# Nanobody substitutions against the cyclin-dependent kinases regulatory subunit

The target is the cyclin-dependent kinases regulatory subunit from Sarcopterygii.

Target sequence: MAHKQIYYSDKYCDENYEYRHVMLPRELSKQVPKTHLMTEEEWRRLGVQQSLGWVHYMIHEPEPHILLFRRPLPKGQQK

Starting nanobody, numbered sequentially along the chain: ELQLVESGGGLVQAGGSLTVSCAASGFTVNSRAMGWSRQAPGKERELVAAINLGGPTKYADTVKGRFTISRDNAKNTLYLQMNSLKPEDTAMYYCAATGKLGVGWRLSEYKYWGQGTQVTVSG

Predicted starting complex, target first:
Amino acid sequence: MAHKQIYYSDKYCDENYEYRHVMLPRELSKQVPKTHLMTEEEWRRLGVQQSLGWVHYMIHEPEPHILLFRRPLPKGQQK
Amino acid sequence: ELQLVESGGGLVQAGGSLTVSCAASGFTVNSRAMGWSRQAPGKERELVAAINLGGPTKYADTVKGRFTISRDNAKNTLYLQMNSLKPEDTAMYYCAATGKLGVGWRLSEYKYWGQGTQVTVSG
Repeated sequence: MAHKQIYYSDKYCDENYEYRHVMLPRELSKQVPKTHLMTEEEWRRLGVQQSLGWVHYMIHEPEPHILLFRRPLPKGQQK
Repeated sequence: ELQLVESGGGLVQAGGSLTVSCAASGFTVNSRAMGWSRQAPGKERELVAAINLGGPTKYADTVKGRFTISRDNAKNTLYLQMNSLKPEDTAMYYCAATGKLGVGWRLSEYKYWGQGTQVTVSG
């Protein structure tokens, strides 16, 4: 399967959110919507495998095949 | 070739402000995590501010509330606005970028470095 190397960054945090970015193979970049943020079903169809709660929160215009995800920090770690 | 060139350092009075800039070439400033580190003579290099691809920022506790990292994608330039400067902020300031999968929150992730710009804060 020539397009299965999806690379996952380590997770990182600010005061309110946990973040991750995910780099798709370039051949999949054509399937990334340019006009809307992907739902969980959409990015799972691209082959992204990660736990529940991640939200595609921003389109990364310079390199759209890099997907930007975040989710709220667990209660007790915020602030 | 990835290159980072800092500018804007100088001598400033305590309590004053200064902006340092970092011109990037070979990549766009929002395509990698980027940051500012500093090193004073006899001290270890310290990551003082970072900005990730999507805009999240992180600051060292020693500068939080006084320093602001930003970038201008049209000019391909990273900035550090430094306010309320103190003598202990005196250091060589380095612009840095991670690899493409880097997060930028840890100094060890930074692969590409500028030559630095000196900031000196007199009391």

All structures and effects described here come from computation, and none has been measured in an experiment.

## The binder's CDR loops

The first mutant, L53->K/L101->F, puts a charge in CDR2 and an aromatic ring in CDR3. The starting nanobody is the template, the best design so far, and it has no reliable pose, so what the two leucines touch is unknown. Computed binding goes down. The mutant cannot be placed with confidence either, leaving no contacts to explain why.

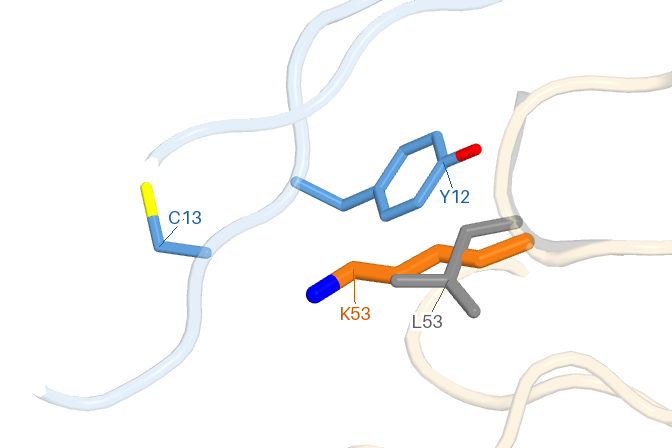
Binder L53->K near target Y12 and C13, with the old binder laid onto the new pose, the old side chain gray, the new one orange and target residues blue. Dashes in these pictures mark polar contacts in a single prediction; some don't hold up in repeat predictions, and the text doesn't count them.

L101->I/V103->L reshapes two aliphatic CDR3 side chains whose partners are unknown. The pair is predicted to destabilize the complex. The pose stays uncertain, but keeping both positions hydrophobic appears not to be enough.

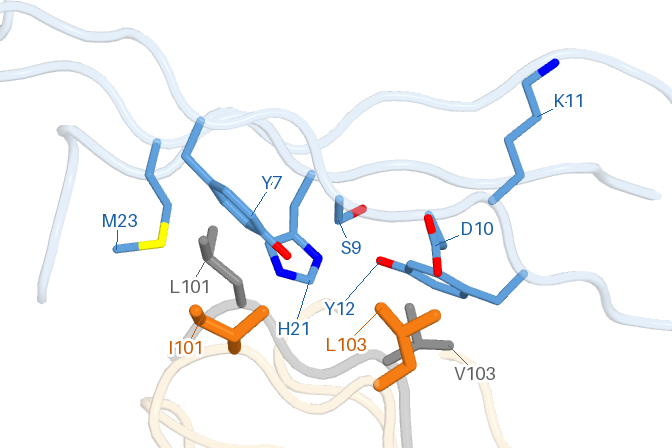
Binder L101->I/V103->L with target Y7, D10, Y12, H21 and M23.

P56->W/K100->R replaces a rigid CDR2 proline with a large indole and exchanges one positive CDR3 residue for another. This is computed to be unfavorable. Losing proline could loosen the loop, though there is no dependable structure to test that idea against.

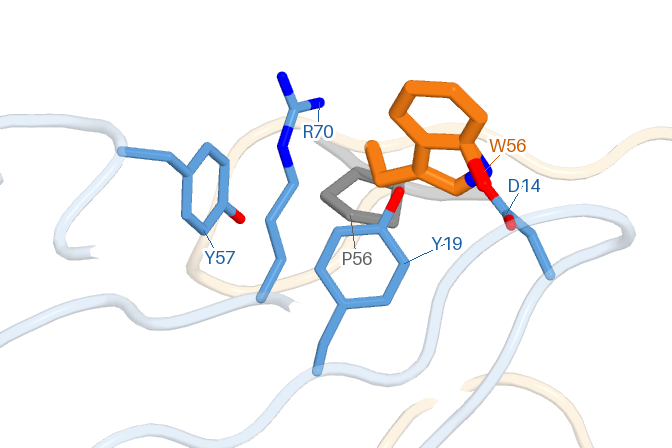
Binder P56->W with target D14, Y19, Y57 and R70.

N30->S/W105->F shrinks a polar residue in CDR1 and an aromatic one in CDR3. Computed binding is about the same, the pose remains unsettled, and neither substitution is kept.

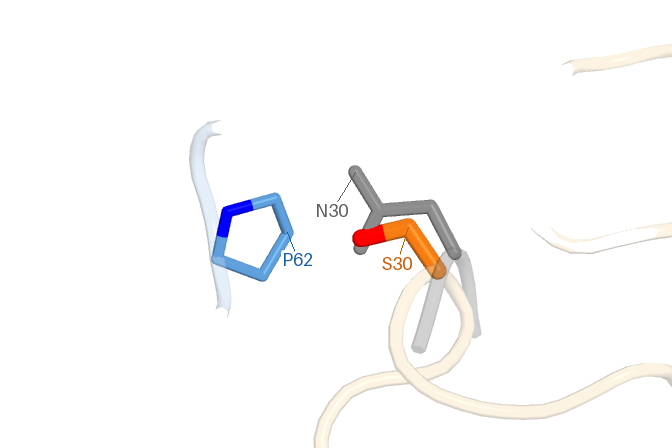
Binder N30->S beside target P62.

L53->S/V103->E trades two hydrophobic side chains for a hydroxyl in CDR2 and a carboxylate in CDR3. The change is expected to hurt. Polar groups cost more to bury, which is a possible reason, but this mutant also lacks a trustworthy pose.

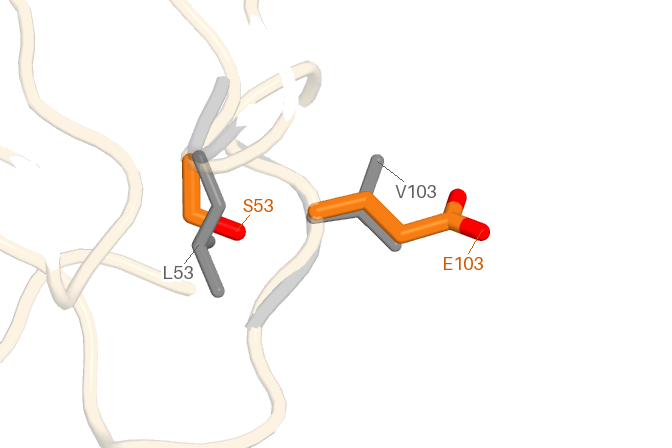
Binder L53->S/V103->E, with the old binder laid onto the new pose and no target residue close enough to draw.

L53->G/W105->R removes the CDR2 leucine side chain and turns the CDR3 tryptophan into a flexible cation. Computed binding falls. With the placement in doubt, the loss cannot be assigned to either substitution.

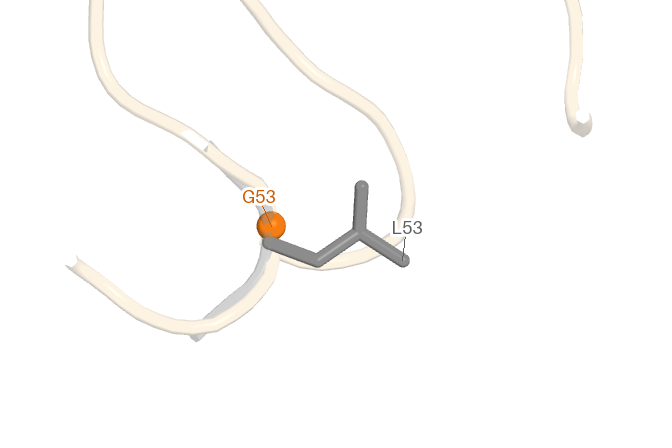
Binder L53->G, with the old binder overlaid on the new pose and no target residue within drawing range.

G54->I/V103->L adds hydrophobic bulk to both CDR2 and CDR3. The result is computed to be unfavorable. One or both positions may have little room, although no reliable contacts confirm it.

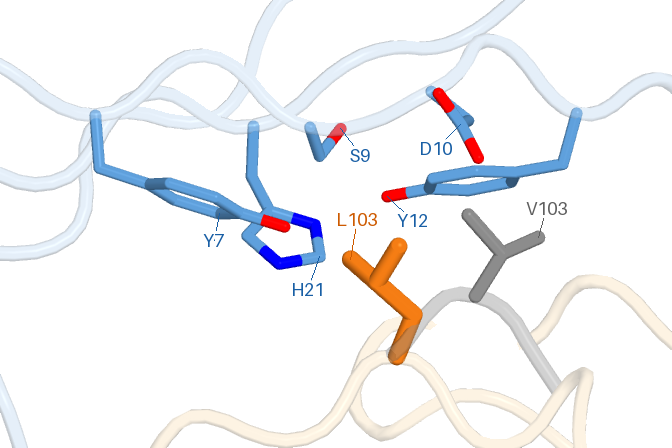
Binder V103->L with target Y7, S9, D10, Y12 and H21.

T28->S/T57->V takes a methyl group from a CDR1 threonine and swaps the hydroxyl of a CDR2 threonine for a methyl. Predicted stability hardly moves, no clear pose emerges, and the template stays.

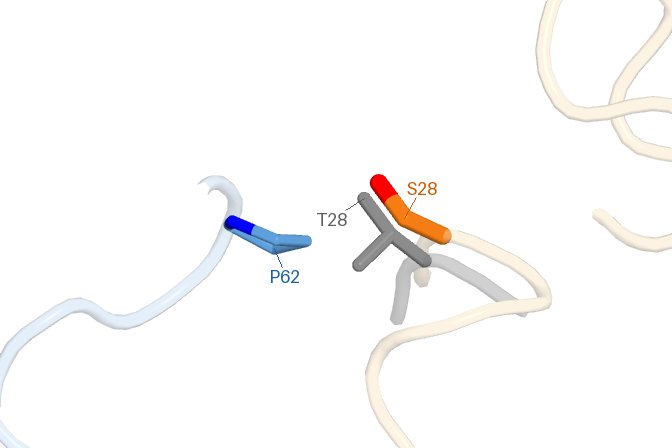
Binder T28->S beside target P62.

L53->I/P56->S, both in CDR2, moves a side-chain branch closer to the backbone and removes the proline ring. Together they are predicted to destabilize the complex, again without a dependable pose. All four mutants that replace L53 have fared worse, which suggests that leucine suits the position, though each carries a second substitution.

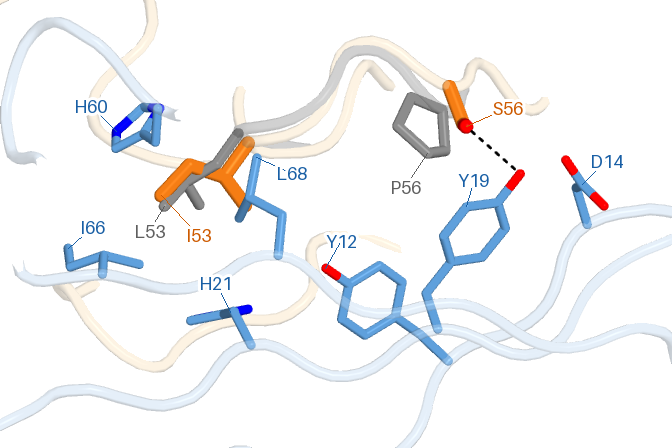
Binder L53->I/P56->S with target Y12, D14, Y19, H21, H60 and L68.

T28->N/K100->T places an amide in CDR1 and removes a positive charge from CDR3. The effect is computed to be roughly neutral, and the pair is not kept. The model is too uncertain to show why losing the charge is tolerated.

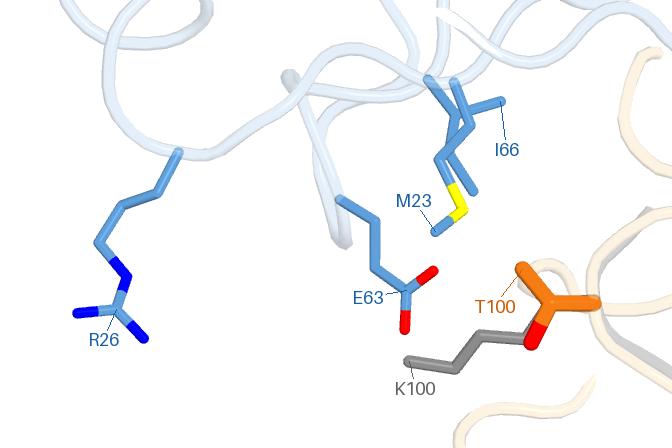
Binder K100->T with target M23, R26, E63 and I66.

P56->K/L101->I puts a lysine in CDR2 and an isomer of leucine in CDR3. Computed binding drops, with no trustworthy contacts to account for it. The result echoes the earlier mutants that replace P56 or L101.

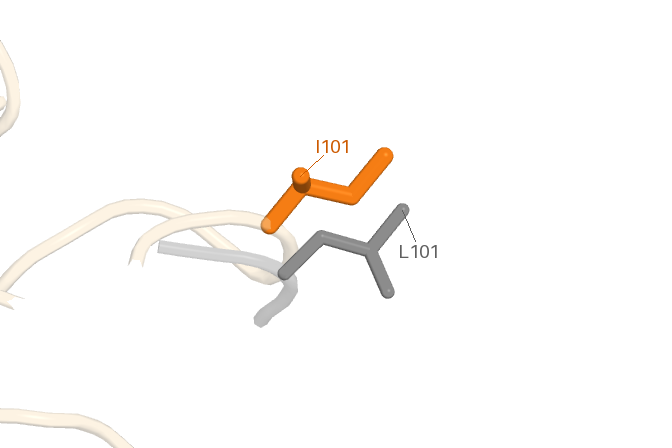
Binder L101->I, with the old binder superimposed on the new pose and no target residue near enough to show.

V103->G/E109->K removes one CDR3 side chain and reverses the charge of another, neither with known partners. The pair is predicted to stabilize the complex and becomes the template. The nanobody now takes a confident pose, in which the G103 backbone hydrogen-bonds to target D10 and K109 forms a salt bridge with the same aspartate. Glycine plausibly lets the loop come closer, while lysine attracts a carboxylate that glutamate would repel. Their separate contributions are unknown.

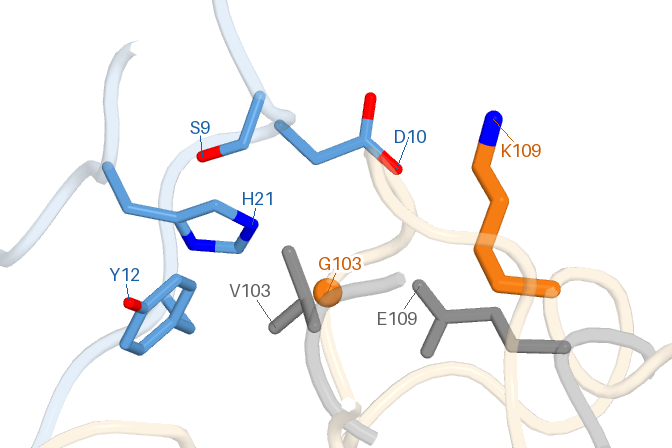
Binder V103->G/E109->K with target S9, D10, Y12 and H21.

## The target loop around D10 and Y12

G103->A/W105->R alters the glycine that hydrogen-bonds to target D10 and a tryptophan with no lasting target contact. Computed binding goes up, and both substitutions enter the template. A103 rests against target D10 and Y12 in place of the hydrogen bond, while R105 only grazes target K11.

The added methyl may supply useful packing, and arginine may suit an exposed spot near this acidic loop better than tryptophan does. W105->R also appeared in an unfavorable mutant with L53->G, so its companion or its background evidently matters.

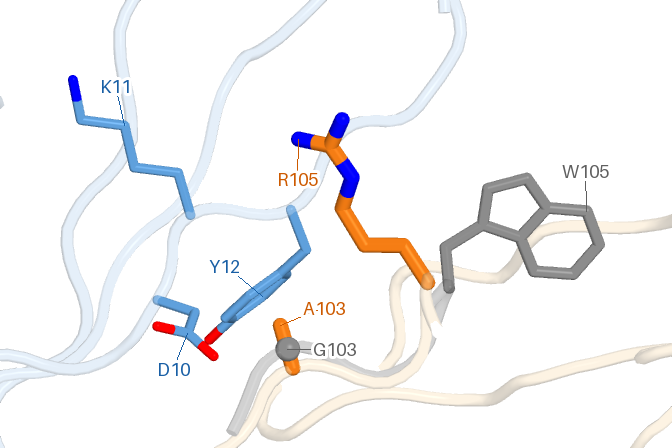
Binder G103->A/W105->R with target D10, K11 and Y12.

N52->F/A103->G changes a CDR2 asparagine lying against target Y12 and removes the methyl that meets target D10 and Y12. This is computed to be favorable, and the mutant becomes the template. F52 keeps the contact with target Y12, and G103 now only brushes target D10 and Y12. Elsewhere, R105 settles against target Y12 and P56 against target D14.

A phenyl ring offers tyrosine a broader nonpolar surface than an amide does, and glycine may give the neighboring residues room to adjust. Neither substitution is tested alone, so glycine is not shown to be better than alanine.

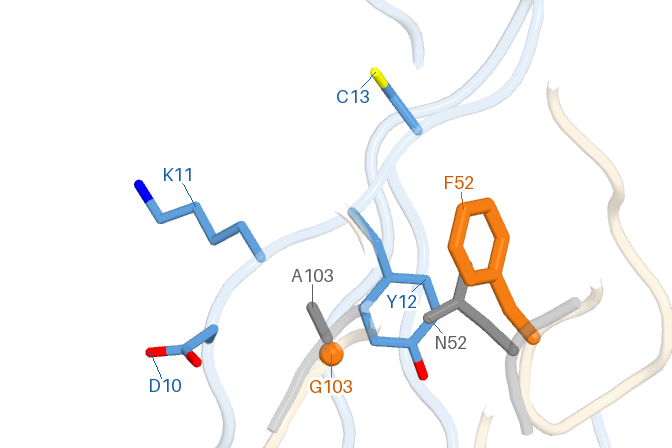
Binder N52->F/A103->G with target D10, K11, Y12 and C13.

## The target's strands and flanking loops

N30->F/G54->R enlarges two residues that make only glancing contact, N30 with target H60 and P62, and G54 with target Y57, M58 and L68. Computed binding goes down sharply. F30 lies against target P62 and R54 against target M58, H60 and L68, but K109 loses its packing with target D10. The added bulk may shift the whole nanobody, so that new contacts come at the expense of overall fit.

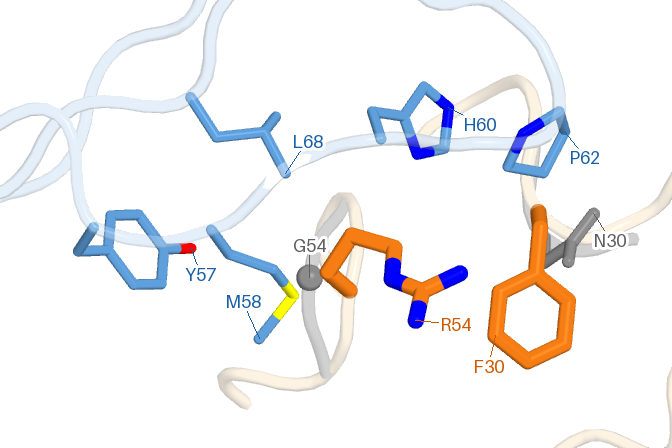
Binder N30->F/G54->R with target Y57, M58, H60, P62 and L68.

G102->E/G103->N gives side chains to two CDR3 glycines. G102 lightly touches target D10 and H21, and G103 target D10 and Y12. The pair is predicted to destabilize the complex greatly. N103 hydrogen-bonds to the backbone of target D10 and leans on target Y12, while E102 only skims target H21.

The surrounding contacts rearrange. The L101 backbone gives up its hydrogen bond to the backbone of target D10 and bonds to target H21, which loses its bond to the K100 backbone. K109 stops packing against target D10, and S31 meets target P62. This suggests that the loop cannot hold these larger side chains in its existing shape.

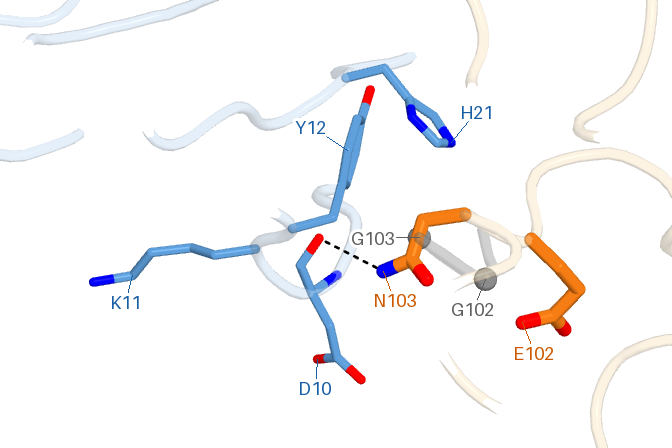
Binder G102->E/G103->N with target D10, K11, Y12 and H21.

G54->Y/G103->D replaces the glycine that grazes target Y57, M58 and L68 and the one beside target D10 and Y12. This is expected to hurt badly. The pose is no longer reliable, so new contacts cannot be read. Judging from the template, tyrosine may crowd position 54, and aspartate would bring a like charge close to target D10.

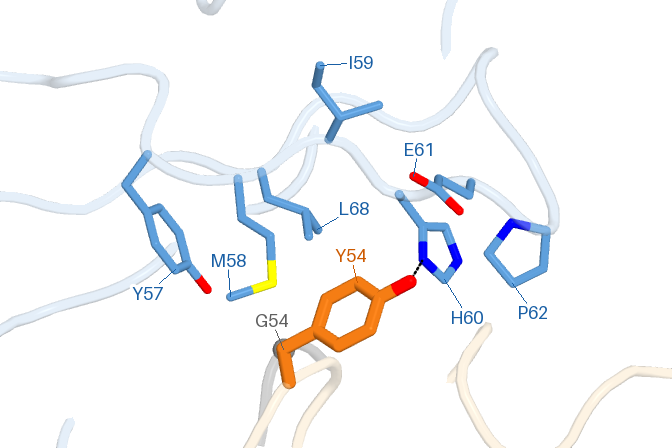
Binder G54->Y with target residues Y57 through P62 and L68.

F52->W/K109->R enlarges the ring that sits against target Y12 and changes the cation that both packs against and pairs with target D10. The mutant is computed to be strongly unfavorable. W52 reaches target Y12 and C13, and R109 keeps the salt bridge without the packing. G103 gains a backbone hydrogen bond to target D10, but P56 loses its packing with target D14 and K100 its salt bridge to target E63. Even with similar chemistry, larger groups seem to disturb the fit elsewhere.

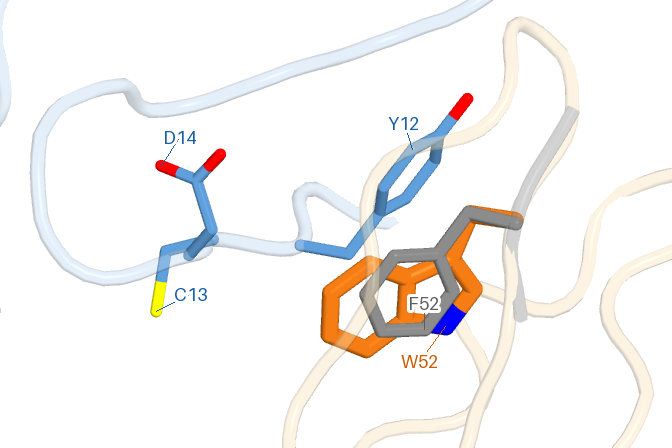
Binder F52->W with target Y12, C13 and D14.

G102->S/R105->E adds a small side chain to the glycine near target D10 and H21 and reverses the charge of the arginine resting on target Y12. Computed binding is essentially unchanged, so the template stays. S102 makes faint contact with target S9, D10 and H21. E105 still lies against target Y12 and adds a hydrogen bond to the backbone of target C13.

Target D10 gains a hydrogen bond from the G103 backbone but loses its backbone bond with L101, as well as its packing and salt bridge with K109. The gains may offset the losses, and the K109 salt bridge appears dispensable in this setting.

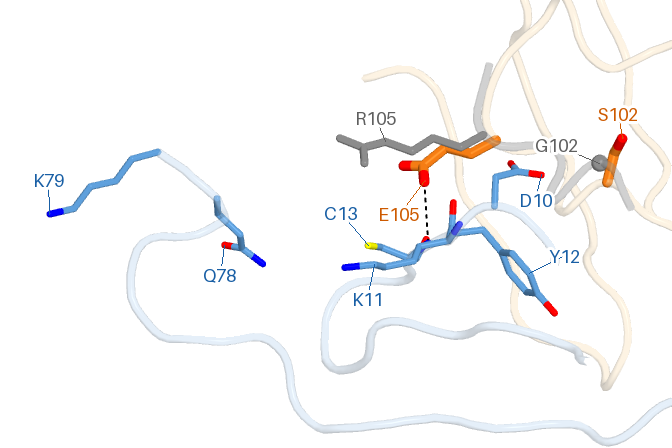
Binder G102->S/R105->E with target D10, K11, Y12, C13, Q78 and K79.

## The whole interface

The best design carries N52->F/V103->G/W105->R/E109->K. It has a confidently modelled interface and is predicted to bind far better than the starting nanobody.

Final sequence: ELQLVESGGGLVQAGGSLTVSCAASGFTVNSRAMGWSRQAPGKERELVAAIFLGGPTKYADTVKGRFTISRDNAKNTLYLQMNSLKPEDTAMYYCAATGKLGGGRRLSKYKYWGQGTQVTVSG

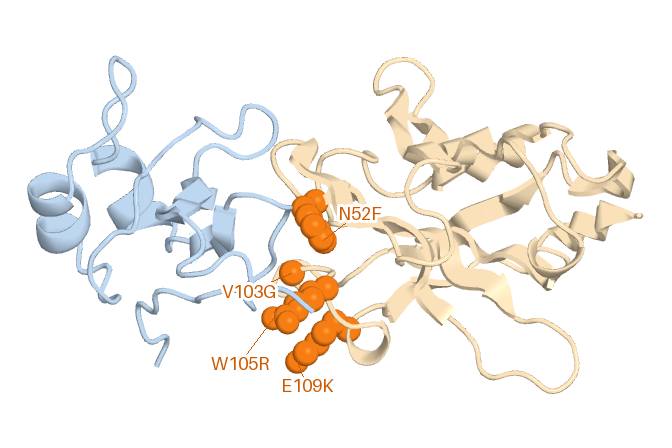
The final complex, with the target pale blue, the binder pale orange and the side chains that differ from the start as orange spheres.

The predictions favor a binder that fits closely around target D10 and Y12. Phenylalanine at 52 and a long side chain at 105 meet the tyrosine, and position 105 need not be positive. Lysine at 109 pairs with the aspartate, the L101 backbone bonds to that residue's backbone, and position 103 does best as glycine or alanine.

They also favor keeping the nonpolar residues nearby: L53 against target H21, H60 and L68, P56 against target D14 and Y19, and L101 against target Y7 and M23. Lysines supply further polar contacts. K100 pairs with target E63 and bonds through its backbone to target H21, framework K64 pairs with target E15, and K58 hydrogen-bonds to target Q78, though none of these is shown to be essential.

The predictions argue against bulk at 54, larger or acidic residues at 102 and 103, replacing L53, P56 or L101, and enlarging 52 and 109 together. Because every mutant changes two residues, these preferences are inferred from pairs. Across them, added contacts are not expected to help when they disturb the fit of the neighboring loops.